Researcher: The target is a bacterial NAD(P)H-dependent oxidoreductase, with this sequence: MIKIGVIAGSTRPGRRALDVANWVLDVAGMRGDAVFELVDIQEYKLPLLDEPVPPSMGQYTQPHTKVWSAKIAGFDGFVFVTPEYNHGTSGALKNAIDFLFKEWNDKAAGFVSYGSIGGARAVESLRLVMGELMVADVRAQVMLTLRDDWQEHAFKPREHHEQALDTLLDQVVAWSRALKTLRHDAEQPALADAPQLAPELAAEAPPPGRRVGSM

The starting minibinder is: MDAIEALYRSVMAGADPEQRRILRRRFMMYLQRQLRLDRGEISGAEIARIERLLRELSIEDAEAEAAA

Structure prediction before any mutation:
């Protein structure tokens, strides 16, 4: 079964990312083609990047990096939920991405963004990042505007956003399945699926987020 | 009945009218996806059942919209 992380990509107080990510999970719960899990980056309490060695070397020293690495390694693909702050993605999301390298490789991703013009520029900045990380970002995306898609501060996505999201999830699942085959062909299957987290670090990891999808 | 259809019927039982509309349309998208992605693995009888169910759901959706 394909496993997709729905990443809530903001830690700002009052962030809308959780309502949006939960909406993604609500829609995904009626699919049956993958398991979707909420990943709230705030729960991982990542400081500004503090690893002394480039992440591409895989030589992580900090407990928070190892916990984050084990979580991301367990997914076949991602849906990044991002605000647009100052024409870019959130600093918190970019920082979380920058902690790792190999854990992103050969996986698919899609974007759900929000902002005054739908978060389009934040997504374009992330597409450049995906290229460096060897992530196959799908063309479909969902753009939510604060003027049109919130009513009295409540998130109210419209029917065409759900149709666009369904298309996005189709592409992410299909590409995640294809790229999983690539990873399995390059590695022994047992080793490829075995995240390594010491028991004492596992006890300190955040509990798994909300999960939806067929078992 | 598959697991998604069973889920749909379970959640509809407790839903208010707005939630019912949302859930019905999500289930219709699921059924449409099954037909769209089929590679000859679904029997002709099951295809006919899905198509009939989609028509019935579409009628229910239209009736609920008219009553609102």
């Amino acid at each position: 079964m394909i496993k997709i992380g729905v990443i809530a990509g903001s830690t700002r107080p009052g962030r809308r990312a959780l309502d949006v990510a939960n909406w993604v999970l609500d829609v995904a719960g009626m699919r049956g083609d993958a398991v979707f899990e909420l990943v709230d980056i705030q729960e991982y309490k990542l400081p500004l990047l503090d690893e002394p060695v480039p992440p591409s070397m895989g030589q992580y020293t900090q407990p928070h990096t190892k916990v984050w690495s084990a979580k991301i390694a367990g997914f076949d693909g991602f849906v990044f939920v991002t605000p647009e702050y100052n024409h870019g993605t959130s600093g918190a999301l970019k920082n979380a991405i920058d902690f790792l390298f190999k854990e992103w490789n050969d996986k698919a991703a899609g974007f759900v963004s929000y902002g005054s013009i739908g978060g389009a520029r934040a997504v374009e900045s992330l597409r450049l990042v995906m290229g460096e990380l060897m992530v196959a970002d799908v063309r479909a995306q969902v753009m939510l505007t604060l003027r049109d898609d919130w009513q009295e501060h409540a998130f109210k996505p419209r029917e065409h956003h759900e149709q666009a999201l369904d298309t996005l999830l189709d592409q992410v699942v299909a590409w995640s399945r294809a790229l999983k085959t690539l990873r399995h062909d390059a590695e022994q299957p047992a080793l490829a699926d075995a995240p390594q987290l010491a028991p004492e670090l596992a006890a300190e990891a955040p509990p798994p987020g909300r999960r939806v999808g067929s078992m | 009945m598959d697991a998604i259809e069973a889920l749909y019927r379970s959640v509809m039982a407790g839903a208010d009218p707005e939630q019912r509309r949302i859930l019905r349309r999500r289930f219709m998208m699921y059924l449409q996806r099954q037909l769209r992605l089929d590679r000859g693995e679904i029997s002709g009888a099951e295809i006919a059942r899905i198509e009939r169910l989609l028509r019935e759901l579409s009628i229910e959706d239209a009736e609920a919209e008219a009553a609102a």

Modeller: Every structure and outcome here reflects a computed view of the interface, not a laboratory measurement.

Researcher: With the starting design as the reference, what does Leu7Phe in the binder's first helix do?

Modeller: It is predicted to impair binding severely. Leu7 only grazes target Gly29, and with phenylalanine the binder has no reliable placement. A rigid ring may be too bulky so near the target's backbone.

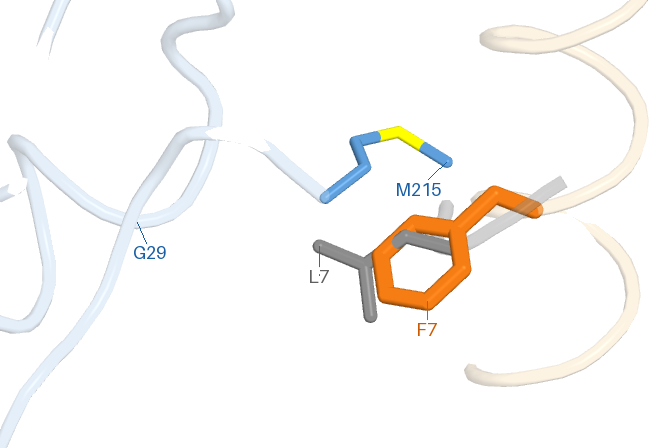
Leu7Phe beside target Gly29 and Met215, with the old side chain gray, the new one orange and target residues blue. Throughout, dashed lines are the polar contacts of just the one model drawn; the text follows the consensus of the predictions, so the two can differ.

Researcher: What about Tyr30Gln with Arg33Ala, in the second helix?

Modeller: That mutant ranks far lower. Binder Tyr30 and Arg33 both lie against target Arg31, and Arg33, despite that nearby positive charge, forms salt bridges with target Asp166 and Asp170. The mutant's pose is uncertain, perhaps because it gives up both packing and charge, but the pair does not separate these effects.

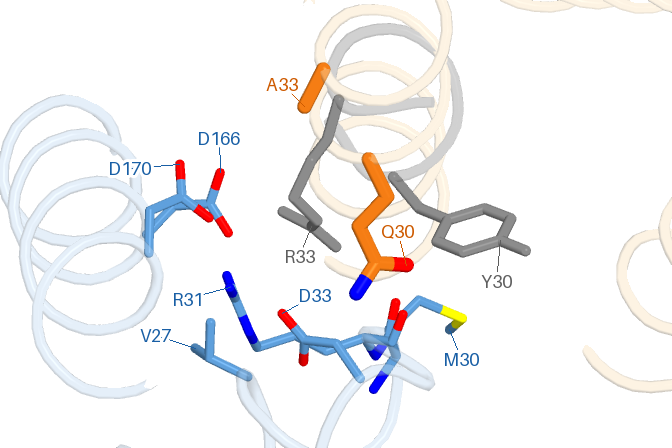
Tyr30Gln and Arg33Ala laid onto the reference pose, near target Arg31, Asp166 and Asp170.

Researcher: And Tyr30Ser with Arg33Thr?

Modeller: The predicted effect is again strongly negative, with no dependable pose. These short polar side chains probably cannot cover target Arg31 as the originals do, and threonine offers no charge to the aspartates.

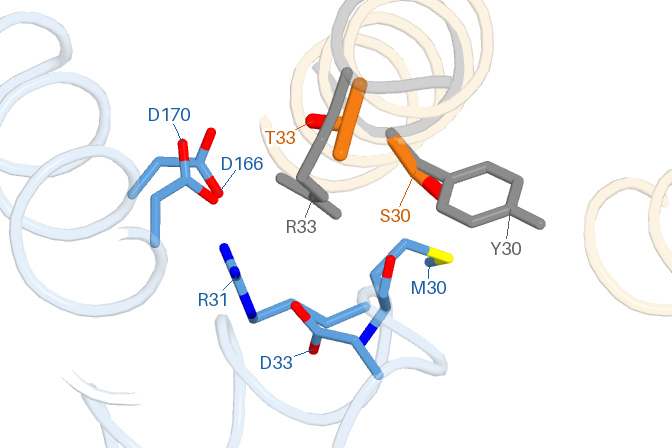
Tyr30Ser and Arg33Thr overlaid on the reference pose, with target Arg31, Asp166 and Asp170.

Researcher: How does Arg25Asn fare, on the same helix?

Modeller: It comes out behind in the prediction. Arg25 rests against target Glu159 and forms a salt bridge with it. Asparagine is shorter and neutral, so losing that pairing is the likely cause, although the mutant's placement is too uncertain to show new contacts.

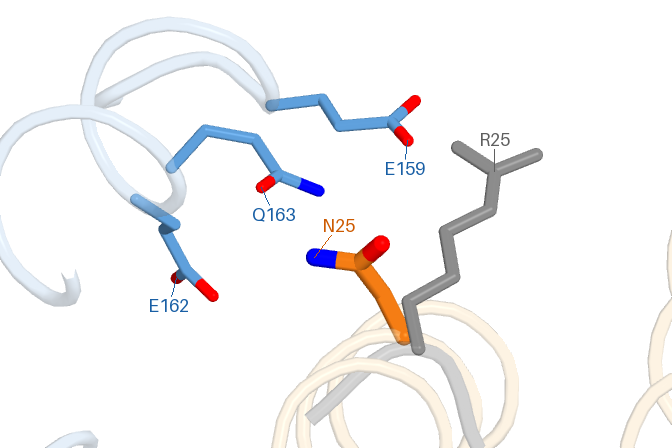
Arg25Asn with target Glu159, Glu162 and Gln163.

Researcher: What happens with Ile22Thr and Arg26Leu together, also in the second helix?

Modeller: They are expected to reduce affinity sharply. Binder Ile22 only brushes target Glu162, whereas Arg26 forms a salt bridge with it and lies along target Asp26, Val27 and Met30. No convincing complex emerges for the mutant. Arg26 looks like the larger loss, but neither mutation can be blamed alone.

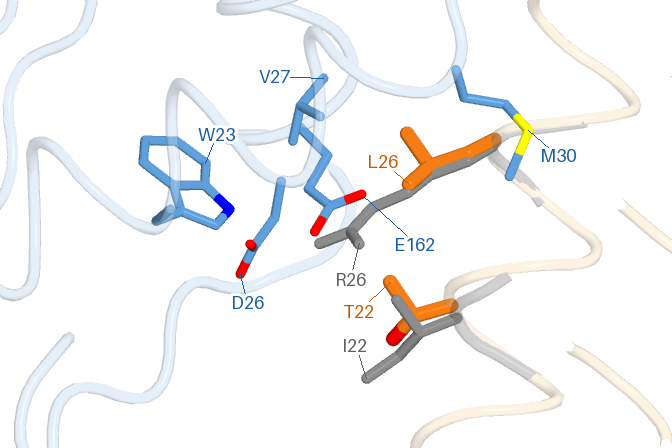
Ile22Thr and Arg26Leu laid onto the reference pose, near target Asp26, Val27, Met30 and Glu162.

Researcher: What does Ala3Pro do, at the beginning of the first helix?

Modeller: It is predicted to improve binding greatly, and this mutant becomes the reference. Ala3 has no consistent contact with the target, while Pro3 sits against target Met215. Proline is often tolerated in a helix's first turn, where its missing amide hydrogen costs little. It may add nonpolar contact while steadying the start of the helix.

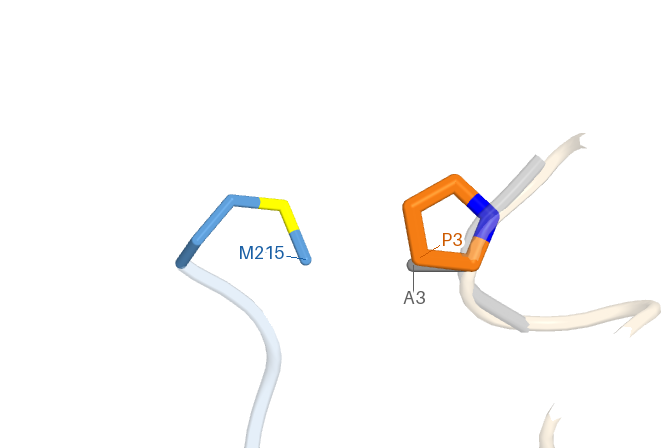
Ala3Pro beside target Met215.

Researcher: With Pro3 in place, how about Met29Ser and Arg33Ile in the second helix?

Modeller: This pair comes out far behind in the prediction. Binder Met29 leans on target Gln163 and Asp166, and Arg33 pairs with Asp166 and Asp170. The mutant's position is unresolved. Serine has little reach and isoleucine no charge, so together they probably leave this acidic stretch poorly matched.

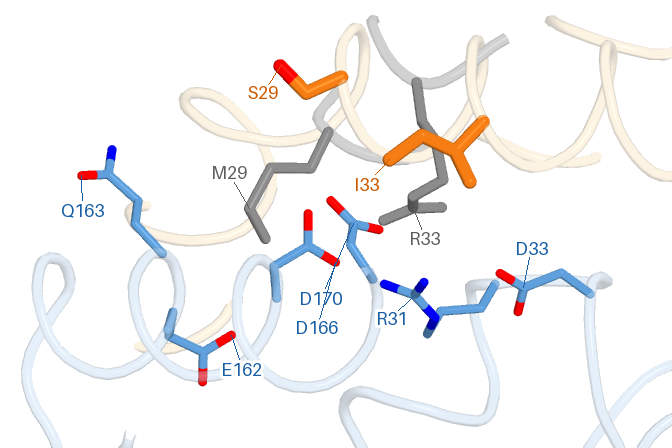
Met29Ser and Arg33Ile overlaid on the reference pose, with target Arg31, Gln163, Asp166 and Asp170.

Researcher: And Arg21Lys, earlier in that helix?

Modeller: It ranks higher, so Lys21 joins Pro3 in the reference. Both side chains are positive and neither makes a lasting contact with the target, so the contacts do not explain the gain.

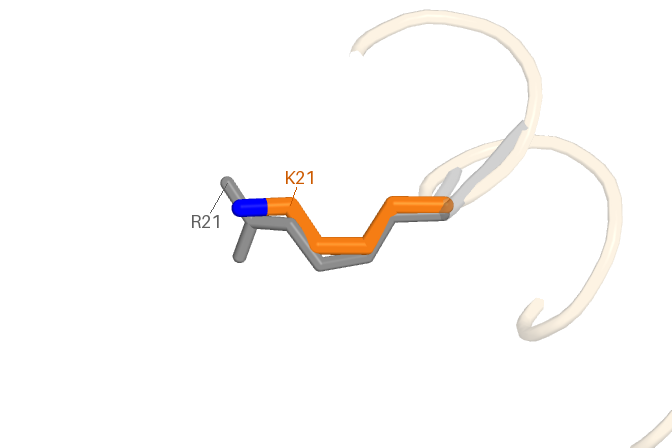
Arg21Lys, with no target residue close enough to be drawn.

Researcher: What is the effect of Ile4Lys in the first helix?

Modeller: The predicted effect is strongly negative. Ile4 nestles against target Met30, Arg31 and Gly32, where a helix gives way to a loop. With lysine, no trustworthy pose appears. A plausible reason is that it replaces hydrophobic packing with a positive charge near target Arg31.

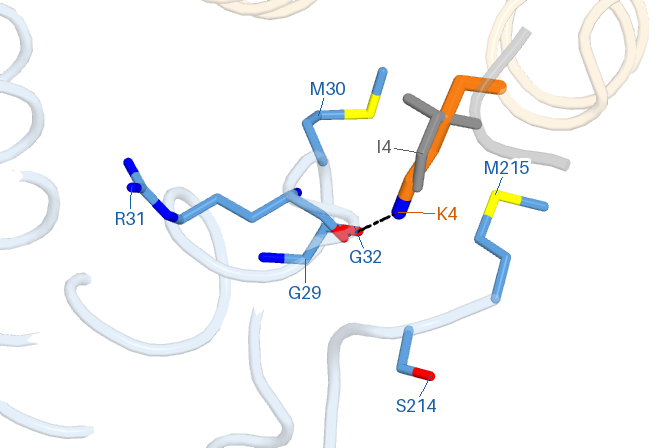
Ile4Lys with target Met30, Arg31, Gly32 and Met215.

Researcher: What about Tyr30Gln on its own?

Modeller: It ranks far lower than the reference. The tyrosine lies against target Arg31, and the glutamine mutant cannot be placed with confidence. Binder Arg33 is intact here, so Tyr30 appears to matter in its own right, probably because an aromatic ring offers arginine a broad surface that glutamine and serine lack.

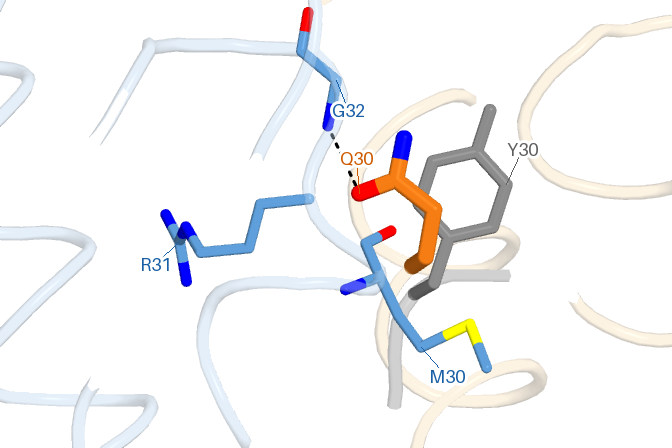
Tyr30Gln beside target Met30, Arg31 and Gly32.

Researcher: Further along the second helix, how does Arg36Tyr compare?

Modeller: It is expected to reduce affinity greatly. Arg36 forms a salt bridge with target Asp170, which neutral tyrosine cannot reproduce. The mutant has no well-defined pose, and the lost charge pairing is a reasonable explanation.

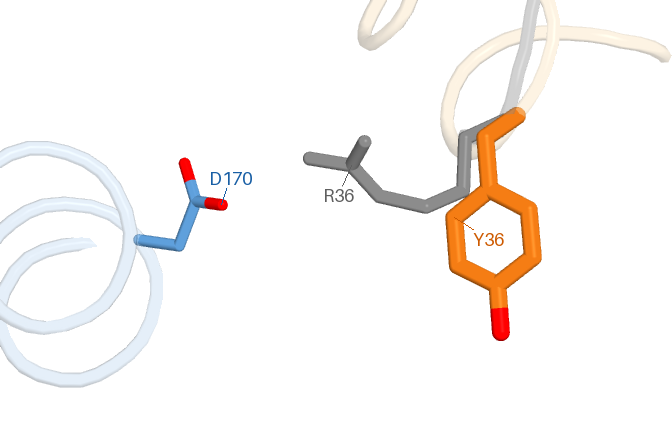
Arg36Tyr laid onto the reference pose, beside target Asp170.

Researcher: And Phe27Tyr, in the middle of that helix?

Modeller: Predicted binding is essentially unchanged, and the reference keeps Phe27. Either ring makes only glancing contact with target Met30, so the added hydroxyl seems neither to find a partner nor to get in the way.

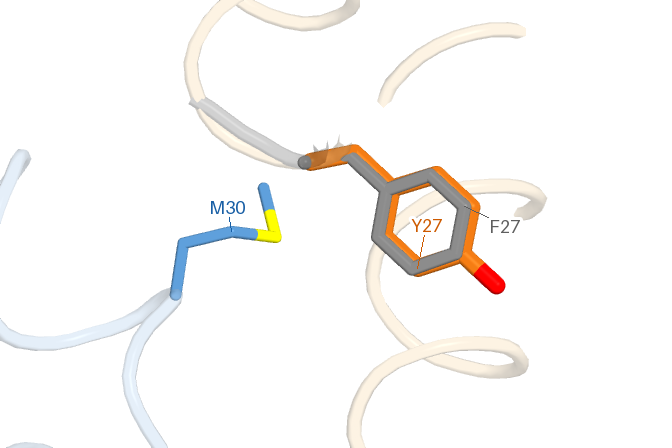
Phe27Tyr beside target Met30.

Researcher: What does Arg26Phe do next door?

Modeller: It is predicted to impair binding badly, and the binder's placement becomes unclear. Arg26 combines packing along target Asp26, Val27 and Met30 with a salt bridge to Glu162. Phenylalanine, like leucine earlier, offers nonpolar surface but probably suits the flanking acids poorly.

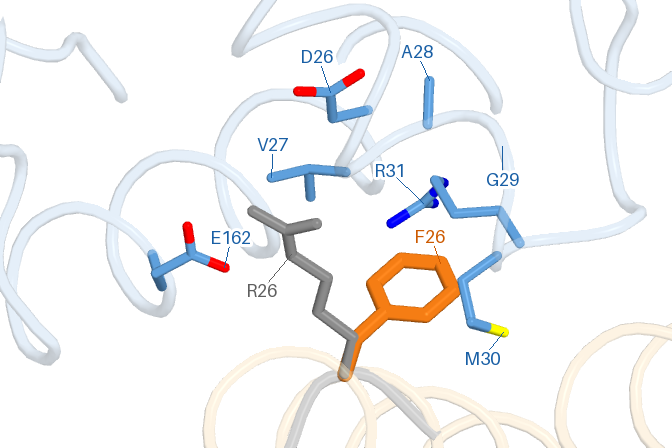
Arg26Phe overlaid on the reference pose, near target Asp26, Val27, Met30 and Glu162.

Researcher: How about Arg26Lys?

Modeller: That also comes out far behind in the prediction, without a reliable pose. Lysine keeps the positive charge, so charge alone seems insufficient. Arginine's longer reach and flat guanidinium group may be what let it pair with target Glu162 while lying along Asp26, Val27 and Met30.

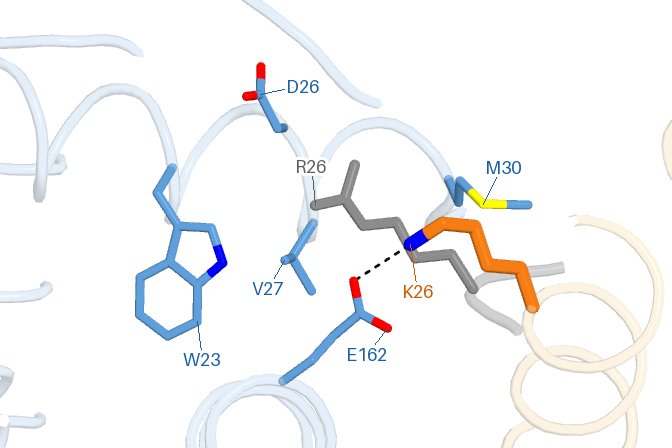
Arg26Lys with target Trp23, Asp26, Val27, Met30 and Glu162.

Researcher: What happens with Leu23Tyr and Met29Arg, both in the second helix?

Modeller: The predicted effect is positive, and both mutations enter the reference. Leu23 only skims target Met30, whereas Tyr23 settles against it, and binder Leu7 and Phe27 now press on that methionine too. Met29 lies against target Gln163 and Asp166; Arg29 instead lies against Glu162 and Asp166 and forms salt bridges with these and Glu159. Fuller packing and better charge matching could each contribute, but no mutant isolates either.

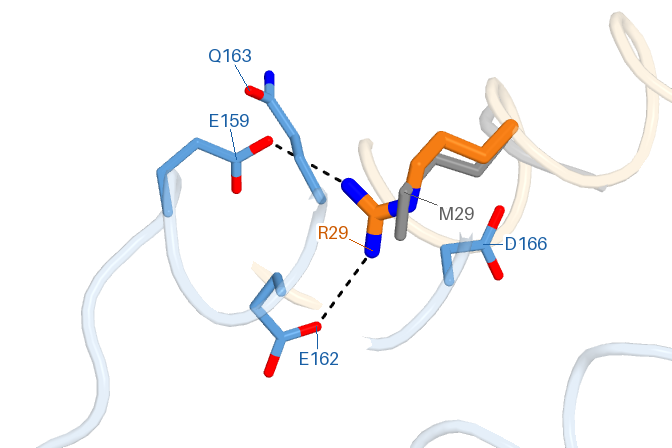
Met29Arg with target Glu159, Glu162, Gln163 and Asp166.

Researcher: Which design is best overall?

Modeller: The one carrying Ala3Pro, Arg21Lys, Leu23Tyr and Met29Arg. It ranks far higher than the start, and its interface is predicted with confidence. Its sequence is: MDPIEALYRSVMAGADPEQRKIYRRRFMRYLQRQLRLDRGEISGAEIARIERLLRELSIEDAEAEAAA

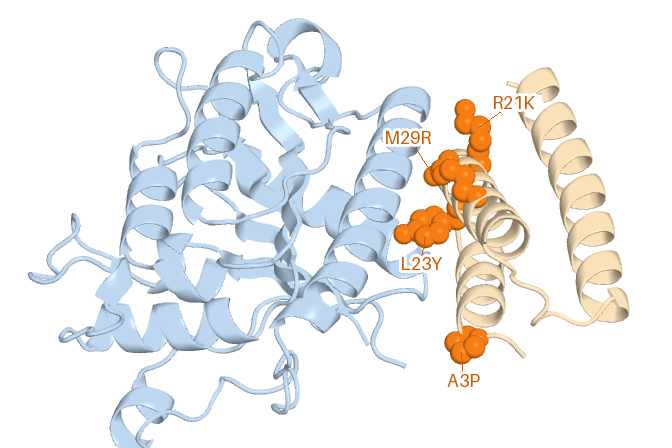
The whole final complex, with the target pale blue, the binder pale orange and side chains that differ from the start as orange spheres.

Researcher: So what does this target want from a binder?

Modeller: The predictions favor arginines along the binder's second helix, facing the target's acidic stretch. Binder Arg25 pairs with Glu159, Arg26 with Glu162, Arg29 with Glu159, Glu162 and Asp166, Arg33 with Asp166 and Asp170, and Arg36 with Asp170. Single mutations support positions 25, 26 and 36, while the case for 29 and 33 rests on contacts and paired mutations.

They also favor nonpolar and aromatic packing around target Met30 and Arg31. Binder Ile4 touches both, Leu7, Tyr23 and Phe27 gather around Met30, and Tyr30 covers Arg31. Tyrosine is tolerated at position 27. Proline is favored at position 3, although its contact with target Met215 is not a steady feature of the final interface, and lysine is favored at 21 for reasons the contacts do not show.

The predictions argue against phenylalanine at binder position 7, lysine at 4, smaller polar residues at 30, and neutral replacements for the salt-bridging arginines. At position 26, even lysine is a poor substitute for arginine.